# Reading a nanobody interface, edit by edit

An aspartate juts from a helix of the target, an acidic side chain beside a patch of hydrophobic ones. The target is an ORF6C domain-containing protein from Paenibacillus algorifonticola, possibly a single domain of it, and the binder is a 113-residue nanobody. Every structure and effect on binding here is a computational judgment based on a predicted interface, not a measurement.

Target sequence: MIAERDKLIAELRARVIIRSPEQKLIQRAGRERVKLLLGGRDSAIYRRFSRKYFSSMWNGYRDKFNVRSFRDTRESDFDNAVLWIGTWQARGPLRISAEQIELELKEHEE

Starting binder: DVQLVESGGGLVQPGGSLRLSCAASESIASWLLAAWYRQGPGEQRELVAVISRLGNTKYADSVKGRFTISRDNAKNMVYLLMSNLRPEDTAVYYCNRNASDPWGQGTQVTVSS

Modelled complex:
């Protein structure tokens, strides 16, 4: 009886999701990470690639944490979620394309 | 606005060690992340090491096994212990909570024989 109650309580606690303050912190962390990777909000590379970078990052996030939205992140994952965002990097063709265009823009800076 | 003061850089021979320090003008106990970044001449600022509030760490592949990030919430400090330094570690090193403005002046690390 007591063991079954404790198991049910543990199962309910494992389902607790982050609240609004933590959701805002995750969203801000994502914005700051993409801004850093693309050279700041005022850069030409940011203007060209920010939407693609955000899409790629949030798709990766949802797969990593098995959620449909970052707002549904479990409380137990919050520390790792912030860490994952802060270390996220674009991969494959997206990263190569942005780096190539950045080099071309620097050669023709106006 | 938070003020960040990095220190502990200098000139060191390859294979040497340095300990960088970061003093913040606000309590770091609430920081979700504390991190070290570096920027070489003509390069973009890159992440070197990060530590979460719970003490979980990640490192760039180029420094893994040689650098150790730590934080001391009681002293309001973030540290980077650098060992087995190489010439390619030459850069200005910056601490930050989440790569956000404002940045400190940084501390120069130069590894040269």
């Amino acid at each position: 009886m007591i063991a079954e109650r404790d198991k049910l309580i543990a199962e309910l606690r494992a389902r607790v999701i982050i609240r609004s303050p933590e959701q805002k912190l995750i969203q801000r962390a994502g914005r700051e990470r993409v801004k850093l990777l693309l050279g700041g909000r005022d850069s030409a590379i940011y203007r060209r690639f920010s939407r693609k970078y955000f899409s790629s990052m949030w798709n990766g996030y949802r797969d990593k944490f098995n959620v449909r939205s970052f707002r549904d992140t479990r409380e137990s994952d919050f520390d790792n979620a912030v860490l994952w965002i802060g270390t996220w990097q674009a991969r494959g063709p997206l990263r190569i394309s942005a780096e190539q265009i950045e080099l071309e823009l620097k050669e023709h800076e106006e | 606005d938070v003020q960040l003061v990095e220190s502990g850089g200098g000139l060191v021979q390859p294979g040497g060690s340095l300990r960088l320090s970061c003093a913040a003008s606000e309590s770091i106990a609430s920081w979700l992340l504390a991190a070290w970044y570096r920027q070489g001449p003509g390069e973009q600022r890159e992440l070197v090491a990060v530590i979460s509030r719970l003490g979980n760490t990640k490192y760039a592949d180029s420094v893994k096994g040689r650098f150790t990030i730590s934080r001391d919430n009681a002293k309001n400090m973030v540290y980077l212990l650098m060992s087995n330094l190489r010439p390619e570690d030459t850069a200005v090193y910056y601490c930050n909570r989440n790569a956000s403005d404002p940045w400190g002046q940084g501390t120069q690390v130069t590894v040269s024989s």

Numbering runs sequentially along each chain, without an antibody scheme. The aspartate is target Asp79, which met CDR2, the second of the nanobody's three binding loops. CDR1 lay against target Leu25, Phe78, Val82 and Leu83, and CDR3 reached target Leu36. Each trial edited the template, meaning the best binder so far, and only a predicted improvement replaced it.

## Trial 1: positions 53 and 98

Binder arginine 53 to glycine and asparagine 98 to leucine replaced residues that grazed the target, the first at Asp79 and the second at Arg28, Ala29 and Glu32. The result was predicted to be a far poorer binder than the template.

Gly53 made no lasting contact, while Leu98 settled against target Leu25, Ala29 and Val82. The binder shifted, its Leu32 and Leu33 losing target Val82 and Leu83 respectively, and its Asp101 nearing the similarly charged target Glu32. These costs probably outweighed the new packing.

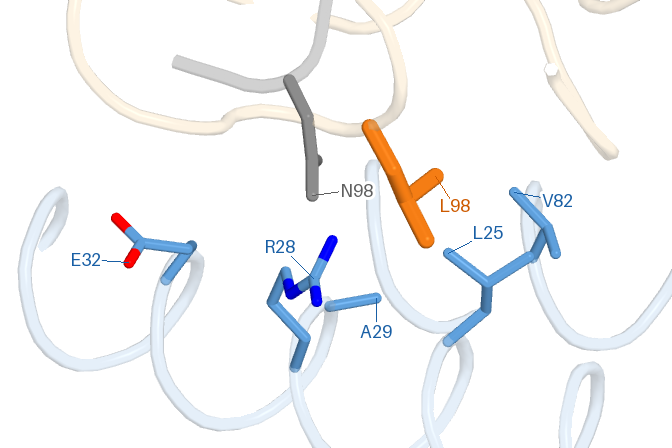
Binder asparagine 98 to leucine, with the old side chain gray, the new one orange, and target Leu25, Arg28, Ala29, Glu32 and Val82 blue. Each close-up shows one of several predicted models, with close polar atoms joined by dashes; the text follows the consensus of the predictions, so the two can differ.

## Trial 2: positions 54 and 98

Under evaluation were binder leucine 54 to methionine and, again, asparagine 98 to leucine. Asn98 only skimmed the target, whereas Leu54 rested on target Asp79 and hydrogen-bonded to it through the backbone. Modelled binding was looser than the template's.

Leu98 reached target Leu25 and Ala29, but the binder moved and Met54 scarcely met Asp79. Losing the backbone bond may have mattered.

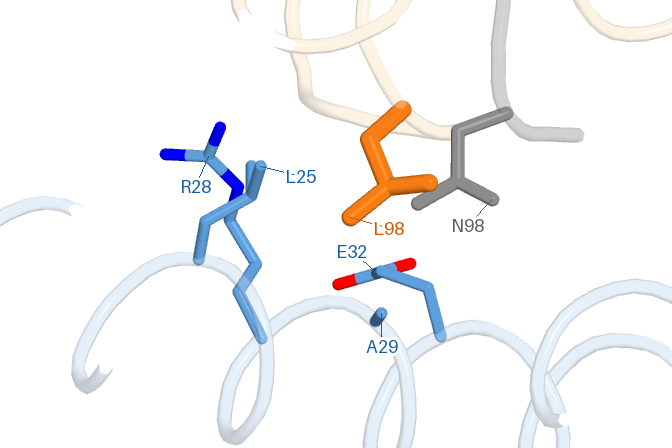
Binder asparagine 98 to leucine, beside target Leu25, Arg28, Ala29 and Glu32.

## Trial 3: positions 32 and 50

Binder leucine 32 to isoleucine altered the residue covering target Leu25, Phe78 and Val82, and valine 50 to lysine altered one touching target Leu83. Against the template, the variant was predicted to bind far more weakly.

It could not be placed reliably, so there were no contacts to read. Burying a charge against leucine is a plausible cost, though isoleucine's different branching may have contributed.

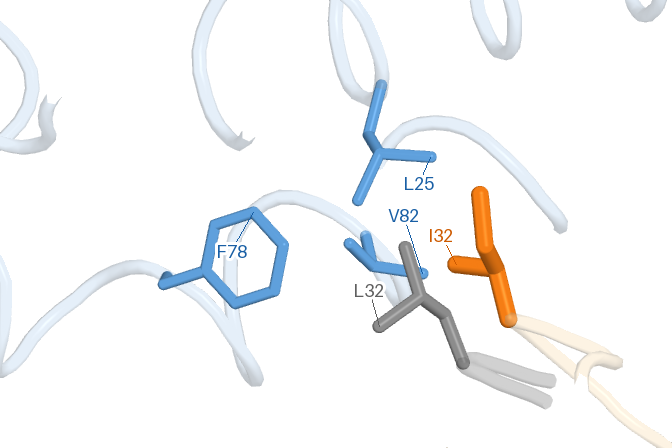
Binder leucine 32 to isoleucine, with target Leu25, Phe78 and Val82.

## Trial 4: positions 32 and 53

Binder leucine 32 to lysine changed the same hydrophobic contact, and arginine 53 to leucine changed a residue brushing target Asp79. The prediction was a much poorer binder than the template.

No dependable arrangement emerged. Lysine would presumably have to shed water with no opposite charge in that patch to compensate.

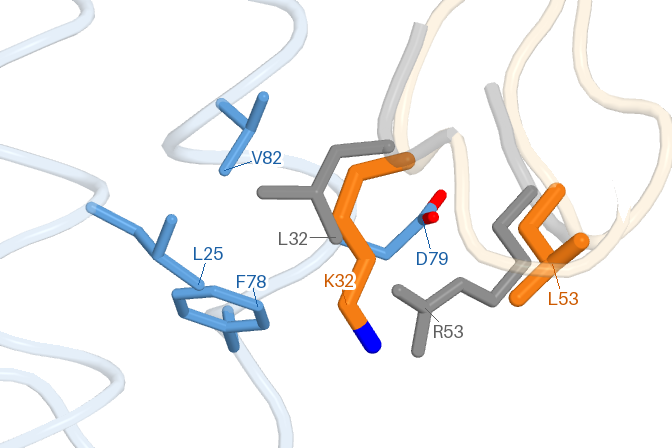
Binder leucine 32 to lysine and arginine 53 to leucine, laid onto the template's pose by target Leu25, Phe78, Asp79 and Val82.

## Trial 5: positions 54 and 98

This trial tested binder leucine 54 to tyrosine, at target Asp79, and asparagine 98 to tyrosine, loosely beside target Arg28, Ala29 and Glu32. Binding was expected to be looser than the template's.

Tyr98 lay against target Leu25, Ala29 and Val82 and hydrogen-bonded to the Val82 backbone. However, Tyr54 left Asp79, and CDR1 lost packing on Val82 and Leu83 as the binder moved. The new contacts seem to have come at the expense of established ones.

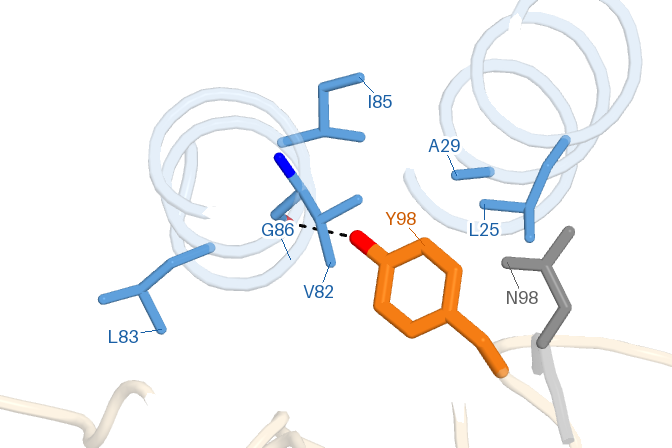
Binder asparagine 98 to tyrosine, with the template laid onto the new pose near target Leu25, Ala29, Val82 and Leu83.

## Trial 6: positions 32 and 33

Binder leucine 32 to alanine and leucine 33 to isoleucine changed the pair spanning target Leu25, Phe78, Val82 and Leu83. Compared with the template, computed binding was far weaker.

The complex was too uncertain to interpret. Alanine probably could not fill leucine's space, but neither edit was tested alone.

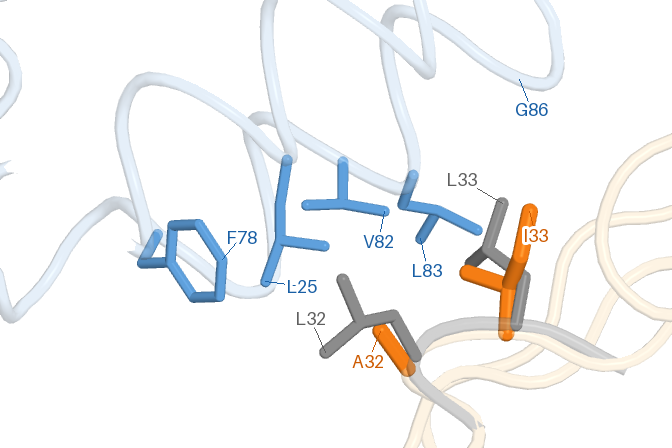
Binder leucine 32 to alanine and leucine 33 to isoleucine, laid onto the template's pose by target Leu25, Phe78, Val82 and Leu83.

## Trial 7: positions 50 and 52

Binder valine 50 to tryptophan enlarged a contact with target Leu83, and serine 52 to histidine replaced a hydrogen-bond partner of target Asp79. Together they gave a far poorer predicted binder than the template.

No trustworthy placement resulted. The rings may have been too bulky where small side chains had approached the helix.

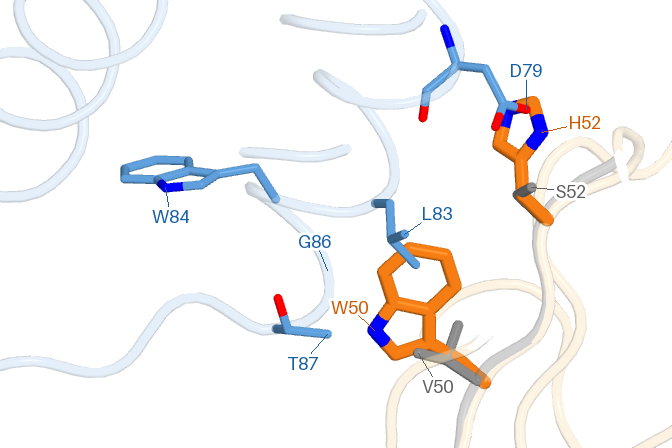
Binder valine 50 to tryptophan and serine 52 to histidine, laid onto the template's pose by target Asp79, Leu83 and Thr87.

## Trial 8: positions 54 and 100

The edits were binder leucine 54 to glycine, at target Asp79, and serine 100 to threonine, at a glancing contact with target Glu32. The variant was predicted to bind about as tightly as the template, and was not kept.

Gly54 retained the backbone bond to Asp79, and Thr100 still only grazed Glu32. Binder Asn56 and Lys58 gained hydrogen bonds to target Asn80 and Thr87, while binder Tyr37 lost target Leu36. The backbone at position 54 may therefore matter more than the side chain's packing.

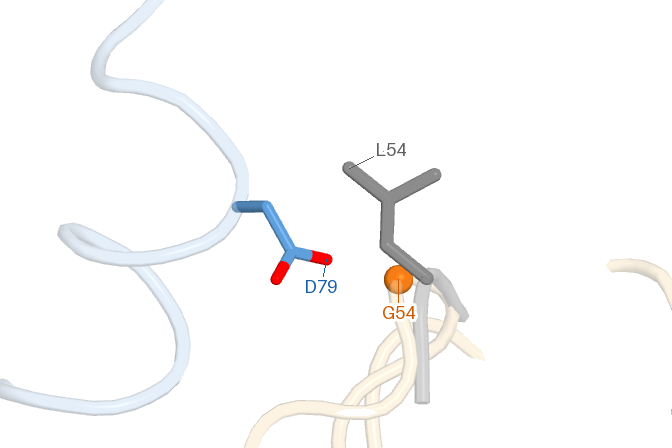
Binder leucine 54 to glycine, beside target Asp79.

## Trial 9: positions 54 and 100

Binder leucine 54 to isoleucine and serine 100 to methionine revisited those contacts with target Asp79 and Glu32. Relative to the template, modelled binding weakened.

Met100 leaned on target Arg28, but Ile54 lost Asp79, and CDR1 slid from target Phe78, Val82 and Leu83 toward Pro21. Branching close to the backbone may have disturbed the bond at position 54.

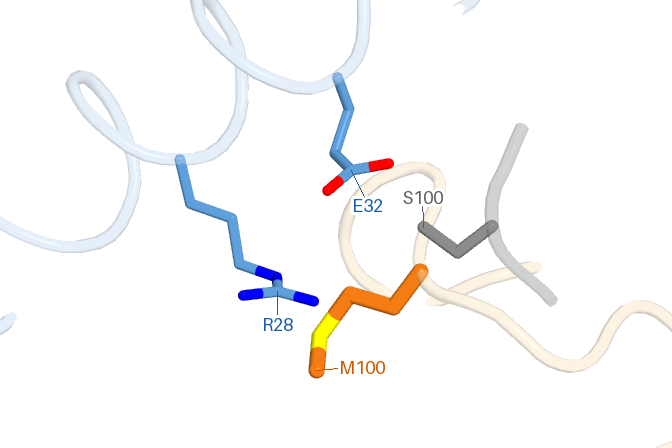
Binder serine 100 to methionine, with target Arg28 and Glu32.

## Trial 10: positions 32 and 52

Binder leucine 32 to phenylalanine enlarged the residue on target Leu25, Phe78 and Val82, while serine 52 to glycine removed the hydroxyl bonded to target Asp79. The computed result was a far poorer binder than the template.

Its position was unresolved. Crowding by the ring, the missing hydrogen bond or a floppier loop could each be responsible.

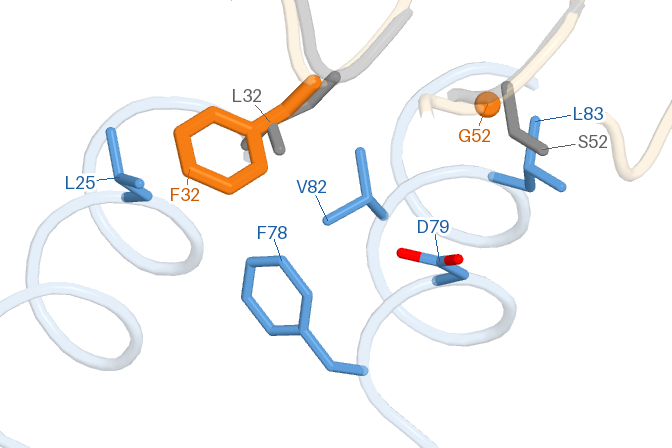
Binder leucine 32 to phenylalanine and serine 52 to glycine, with target Leu25, Phe78, Asp79 and Val82.

## Trial 11: positions 53 and 56

Next came binder arginine 53 to lysine and asparagine 56 to glutamate. The arginine had brushed target Asp79, and the asparagine had hydrogen-bonded to it. Predicted binding was much looser than the template's.

No reliable complex formed in the model. Repulsion between glutamate and Asp79 is a reasonable suspect, although the lysine cannot be cleared.

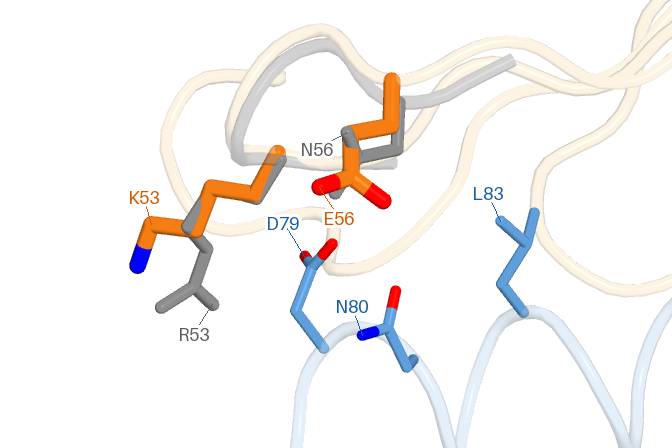
Binder asparagine 56 to glutamate and arginine 53 to lysine, laid onto the template's pose by target Asp79, Asn80 and Leu83.

## Trial 12: positions 32 and 54

Binder leucine 32 to isoleucine, on the target's hydrophobic patch, accompanied leucine 54 to phenylalanine, on target Asp79. Set against the template, the variant was expected to bind more weakly.

In a shifted pose, Ile32 kept target Leu25 and Phe78 but traded Val82 for Pro21. Phe54 had no stable partner, and binder Leu33 lost target Leu83. Release of Asp79 may again have let the binder slide.

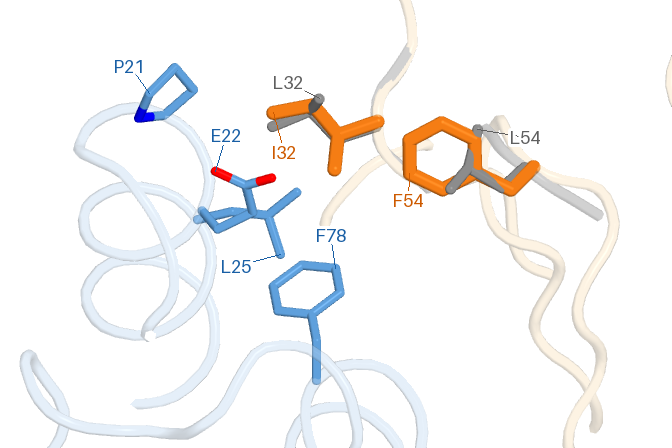
Binder leucine 32 to isoleucine and leucine 54 to phenylalanine, with the template laid onto the new pose near target Pro21, Glu22, Leu25 and Phe78.

## Trial 13: positions 56 and 58

Binder asparagine 56 to leucine replaced a hydrogen-bond partner of target Asp79, and lysine 58 to leucine replaced a side chain lying across target Leu83 and Thr87. The variant was predicted to be far poorer than the template.

It had no convincing placement. Lysine's long carbon chain can make hydrophobic contacts, and a shorter, branched leucine may not have reproduced them.

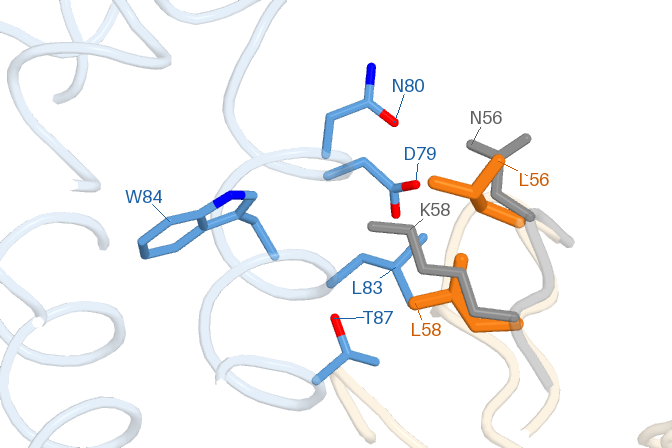
Binder lysine 58 to leucine and asparagine 56 to leucine, laid onto the template's pose by target Asp79, Leu83 and Thr87.

## Trial 14: positions 33 and 100

Under test were binder leucine 33 to phenylalanine, on target Val82 and Leu83, and serine 100 to threonine, at the edge of target Glu32. Computed binding was far looser than the template's.

The geometry was too doubtful to read. Because Thr100 had been tolerated in trial 8, an oversized ring at position 33 seems the likelier cause.

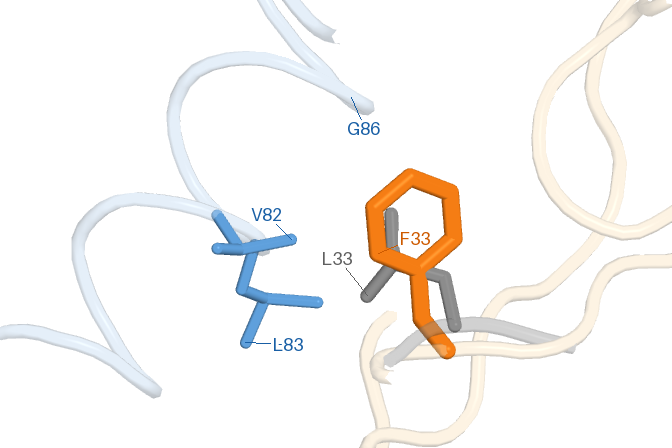
Binder leucine 33 to phenylalanine, laid onto the template's pose by target Val82, Leu83 and Gly86.

## Trial 15: positions 29 and 100

Binder alanine 29 to serine changed a residue with no regular target contact, and serine 100 to tyrosine changed the one grazing target Glu32. Versus the template, the variant was predicted to bind more tightly, and both edits were carried forward.

Ser29 still had no partner, while Tyr100 lay against target Arg28 and Glu32. A broad ring can cover the carbon stems of charged side chains, which plausibly helped, though the edits were not separated.

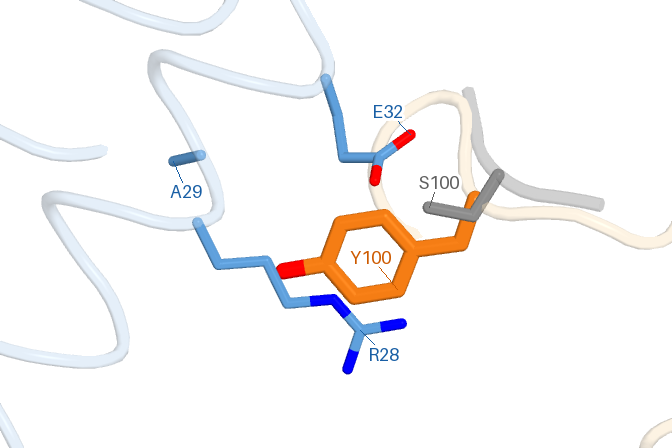
Binder serine 100 to tyrosine, with target Arg28, Ala29 and Glu32.

## Trial 16: position 56

Binder asparagine 56 to threonine, alone, replaced a residue hydrogen-bonded to target Asp79. The prediction was a better binder than the template, which it replaced.

Thr56 nestled against target Leu83, and binder Arg53 formed a salt bridge with Asp79. Binder Ser52 lost its bond to Asp79, and binder Leu32 lost target Leu25. The gain belongs to this edit, perhaps because threonine offers Leu83 a methyl group while staying small and polar.

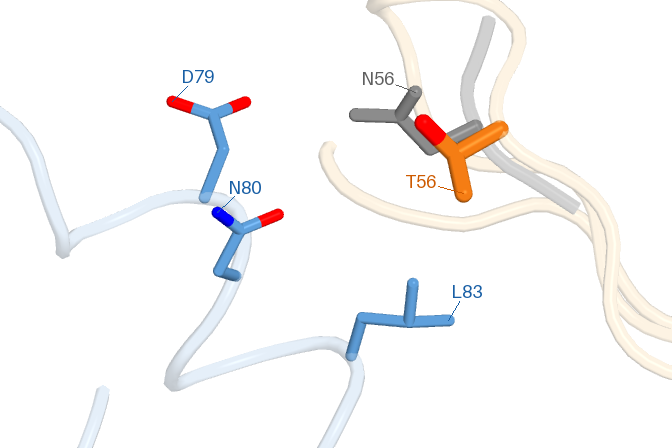
Binder asparagine 56 to threonine, with target Asp79, Asn80 and Leu83.

## Trial 17: positions 54 and 98

This trial evaluated binder leucine 54 to arginine and asparagine 98 to glycine. Leu54 had rested on target Asp79, while Asn98 skimmed target Ala29, Glu32, Val82 and Gly86. Modelled binding was looser than the template's.

Neither new residue held a contact, and the displaced CDR1 lost packing on target Val82 and Leu83. An opposite charge near Asp79 was apparently not enough without suitable geometry.

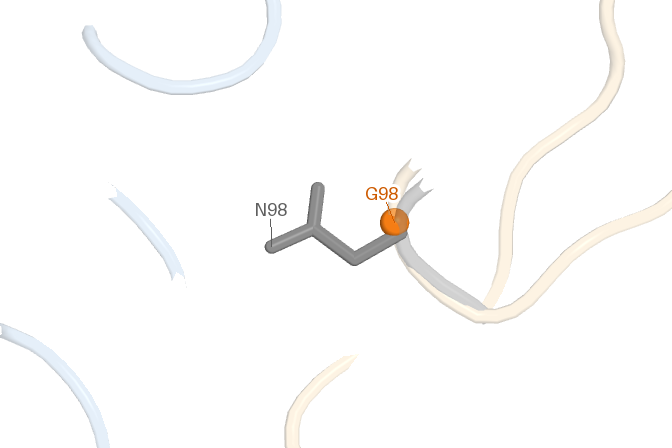
Binder asparagine 98 to glycine, with the template laid onto the new pose and no target residue close enough to draw.

## Trial 18: positions 53 and 99

Binder arginine 53 to valine replaced the salt-bridge partner of target Asp79, and alanine 99 to arginine replaced a contact with target Leu36. Beside the template, the variant was predicted to bind far more weakly.

No credible pose was found. Either the missing salt bridge or a long cation near target Arg33 and Lys35 could explain this.

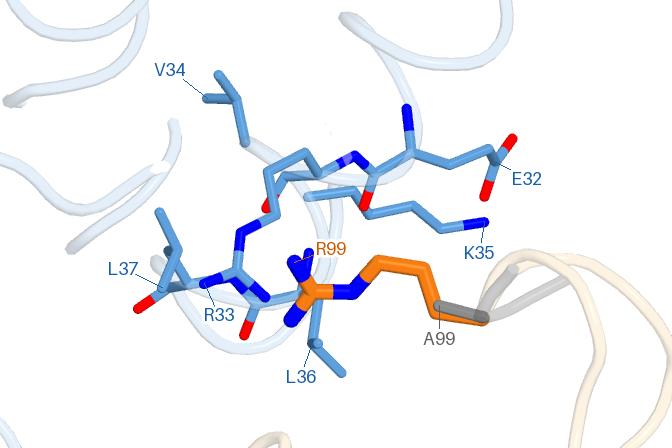
Binder alanine 99 to arginine, laid onto the template's pose by target Glu32, Arg33, Lys35 and Leu36.

## Trial 19: positions 98 and 99

Binder asparagine 98 to glycine removed a side chain that only skimmed the target, and alanine 99 to asparagine changed the residue on target Leu36. The computed result was a better binder than the template, and both edits were kept.

Gly98 grazed target Glu32 and Leu36, and Asn99 pressed against Glu32. Binder Leu32 regained target Leu25, binder Val50 reached target Thr87, and Asp79 recovered its bond to binder Ser52 while losing the salt bridge. Binder Arg97 no longer sat close to the likewise positive target Arg28. Glycine may have let CDR3 settle, although trial 17 showed that it was no guarantee.

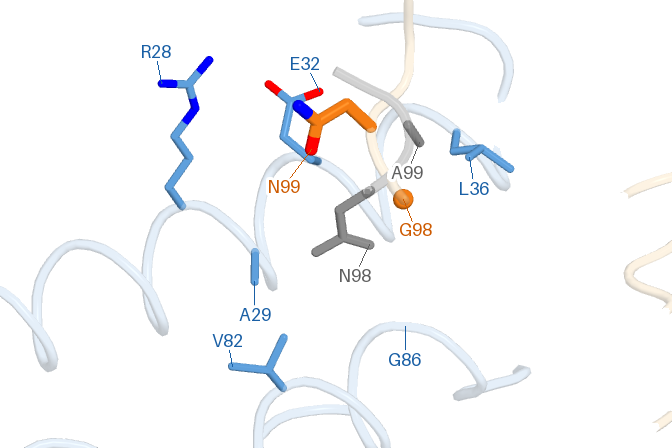
Binder alanine 99 to asparagine and asparagine 98 to glycine, with target Arg28, Glu32, Leu36 and Val82.

## The resulting design

The best design came from trial 19 and was predicted to bind far better than the start, with a confidently modelled interface. It carried alanine 29 to serine, asparagine 56 to threonine, asparagine 98 to glycine, alanine 99 to asparagine and serine 100 to tyrosine.

Final binder: DVQLVESGGGLVQPGGSLRLSCAASESISSWLLAAWYRQGPGEQRELVAVISRLGTTKYADSVKGRFTISRDNAKNMVYLLMSNLRPEDTAVYYCNRGNYDPWGQGTQVTVSS

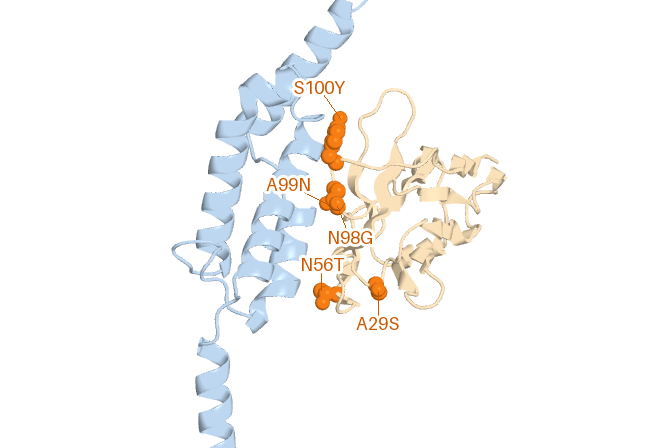
The whole final complex, with the target pale blue, the binder pale orange and side chains that differ from the start as orange spheres.

## What this target wants

The predictions favor leucines at binder positions 32 and 33, covering target Leu25, Phe78, Val82 and Leu83, with binder Val50 and Lys58 on target Leu83 and Thr87. At target Asp79 they favor a small hydroxyl at binder position 52 and a backbone hydrogen bond from position 54, with threonine 56 alongside on Leu83.

In CDR3 they favor the combination of a flexible Gly98, a polar Asn99 against target Glu32, and an aromatic Tyr100, which finally lay across target Lys35, Leu36, Gly39 and Gly40 and hydrogen-bonded to Glu32 and Gly39. The binder's framework completes the surface, with Tyr37 and Trp103 on target Leu36 and Leu47 on target Thr87.

Most edits came in pairs, so the warnings are inferences. The predictions argue against resizing or charging the binder's hydrophobic contacts at 32, 33 and 50, placing an acid beside target Asp79, swapping binder Leu54 for another bulky residue, and adding bulk at binder positions 98 or 99. Above all, they disfavor new packing that pulls the binder off target Asp79, Val82 and Leu83.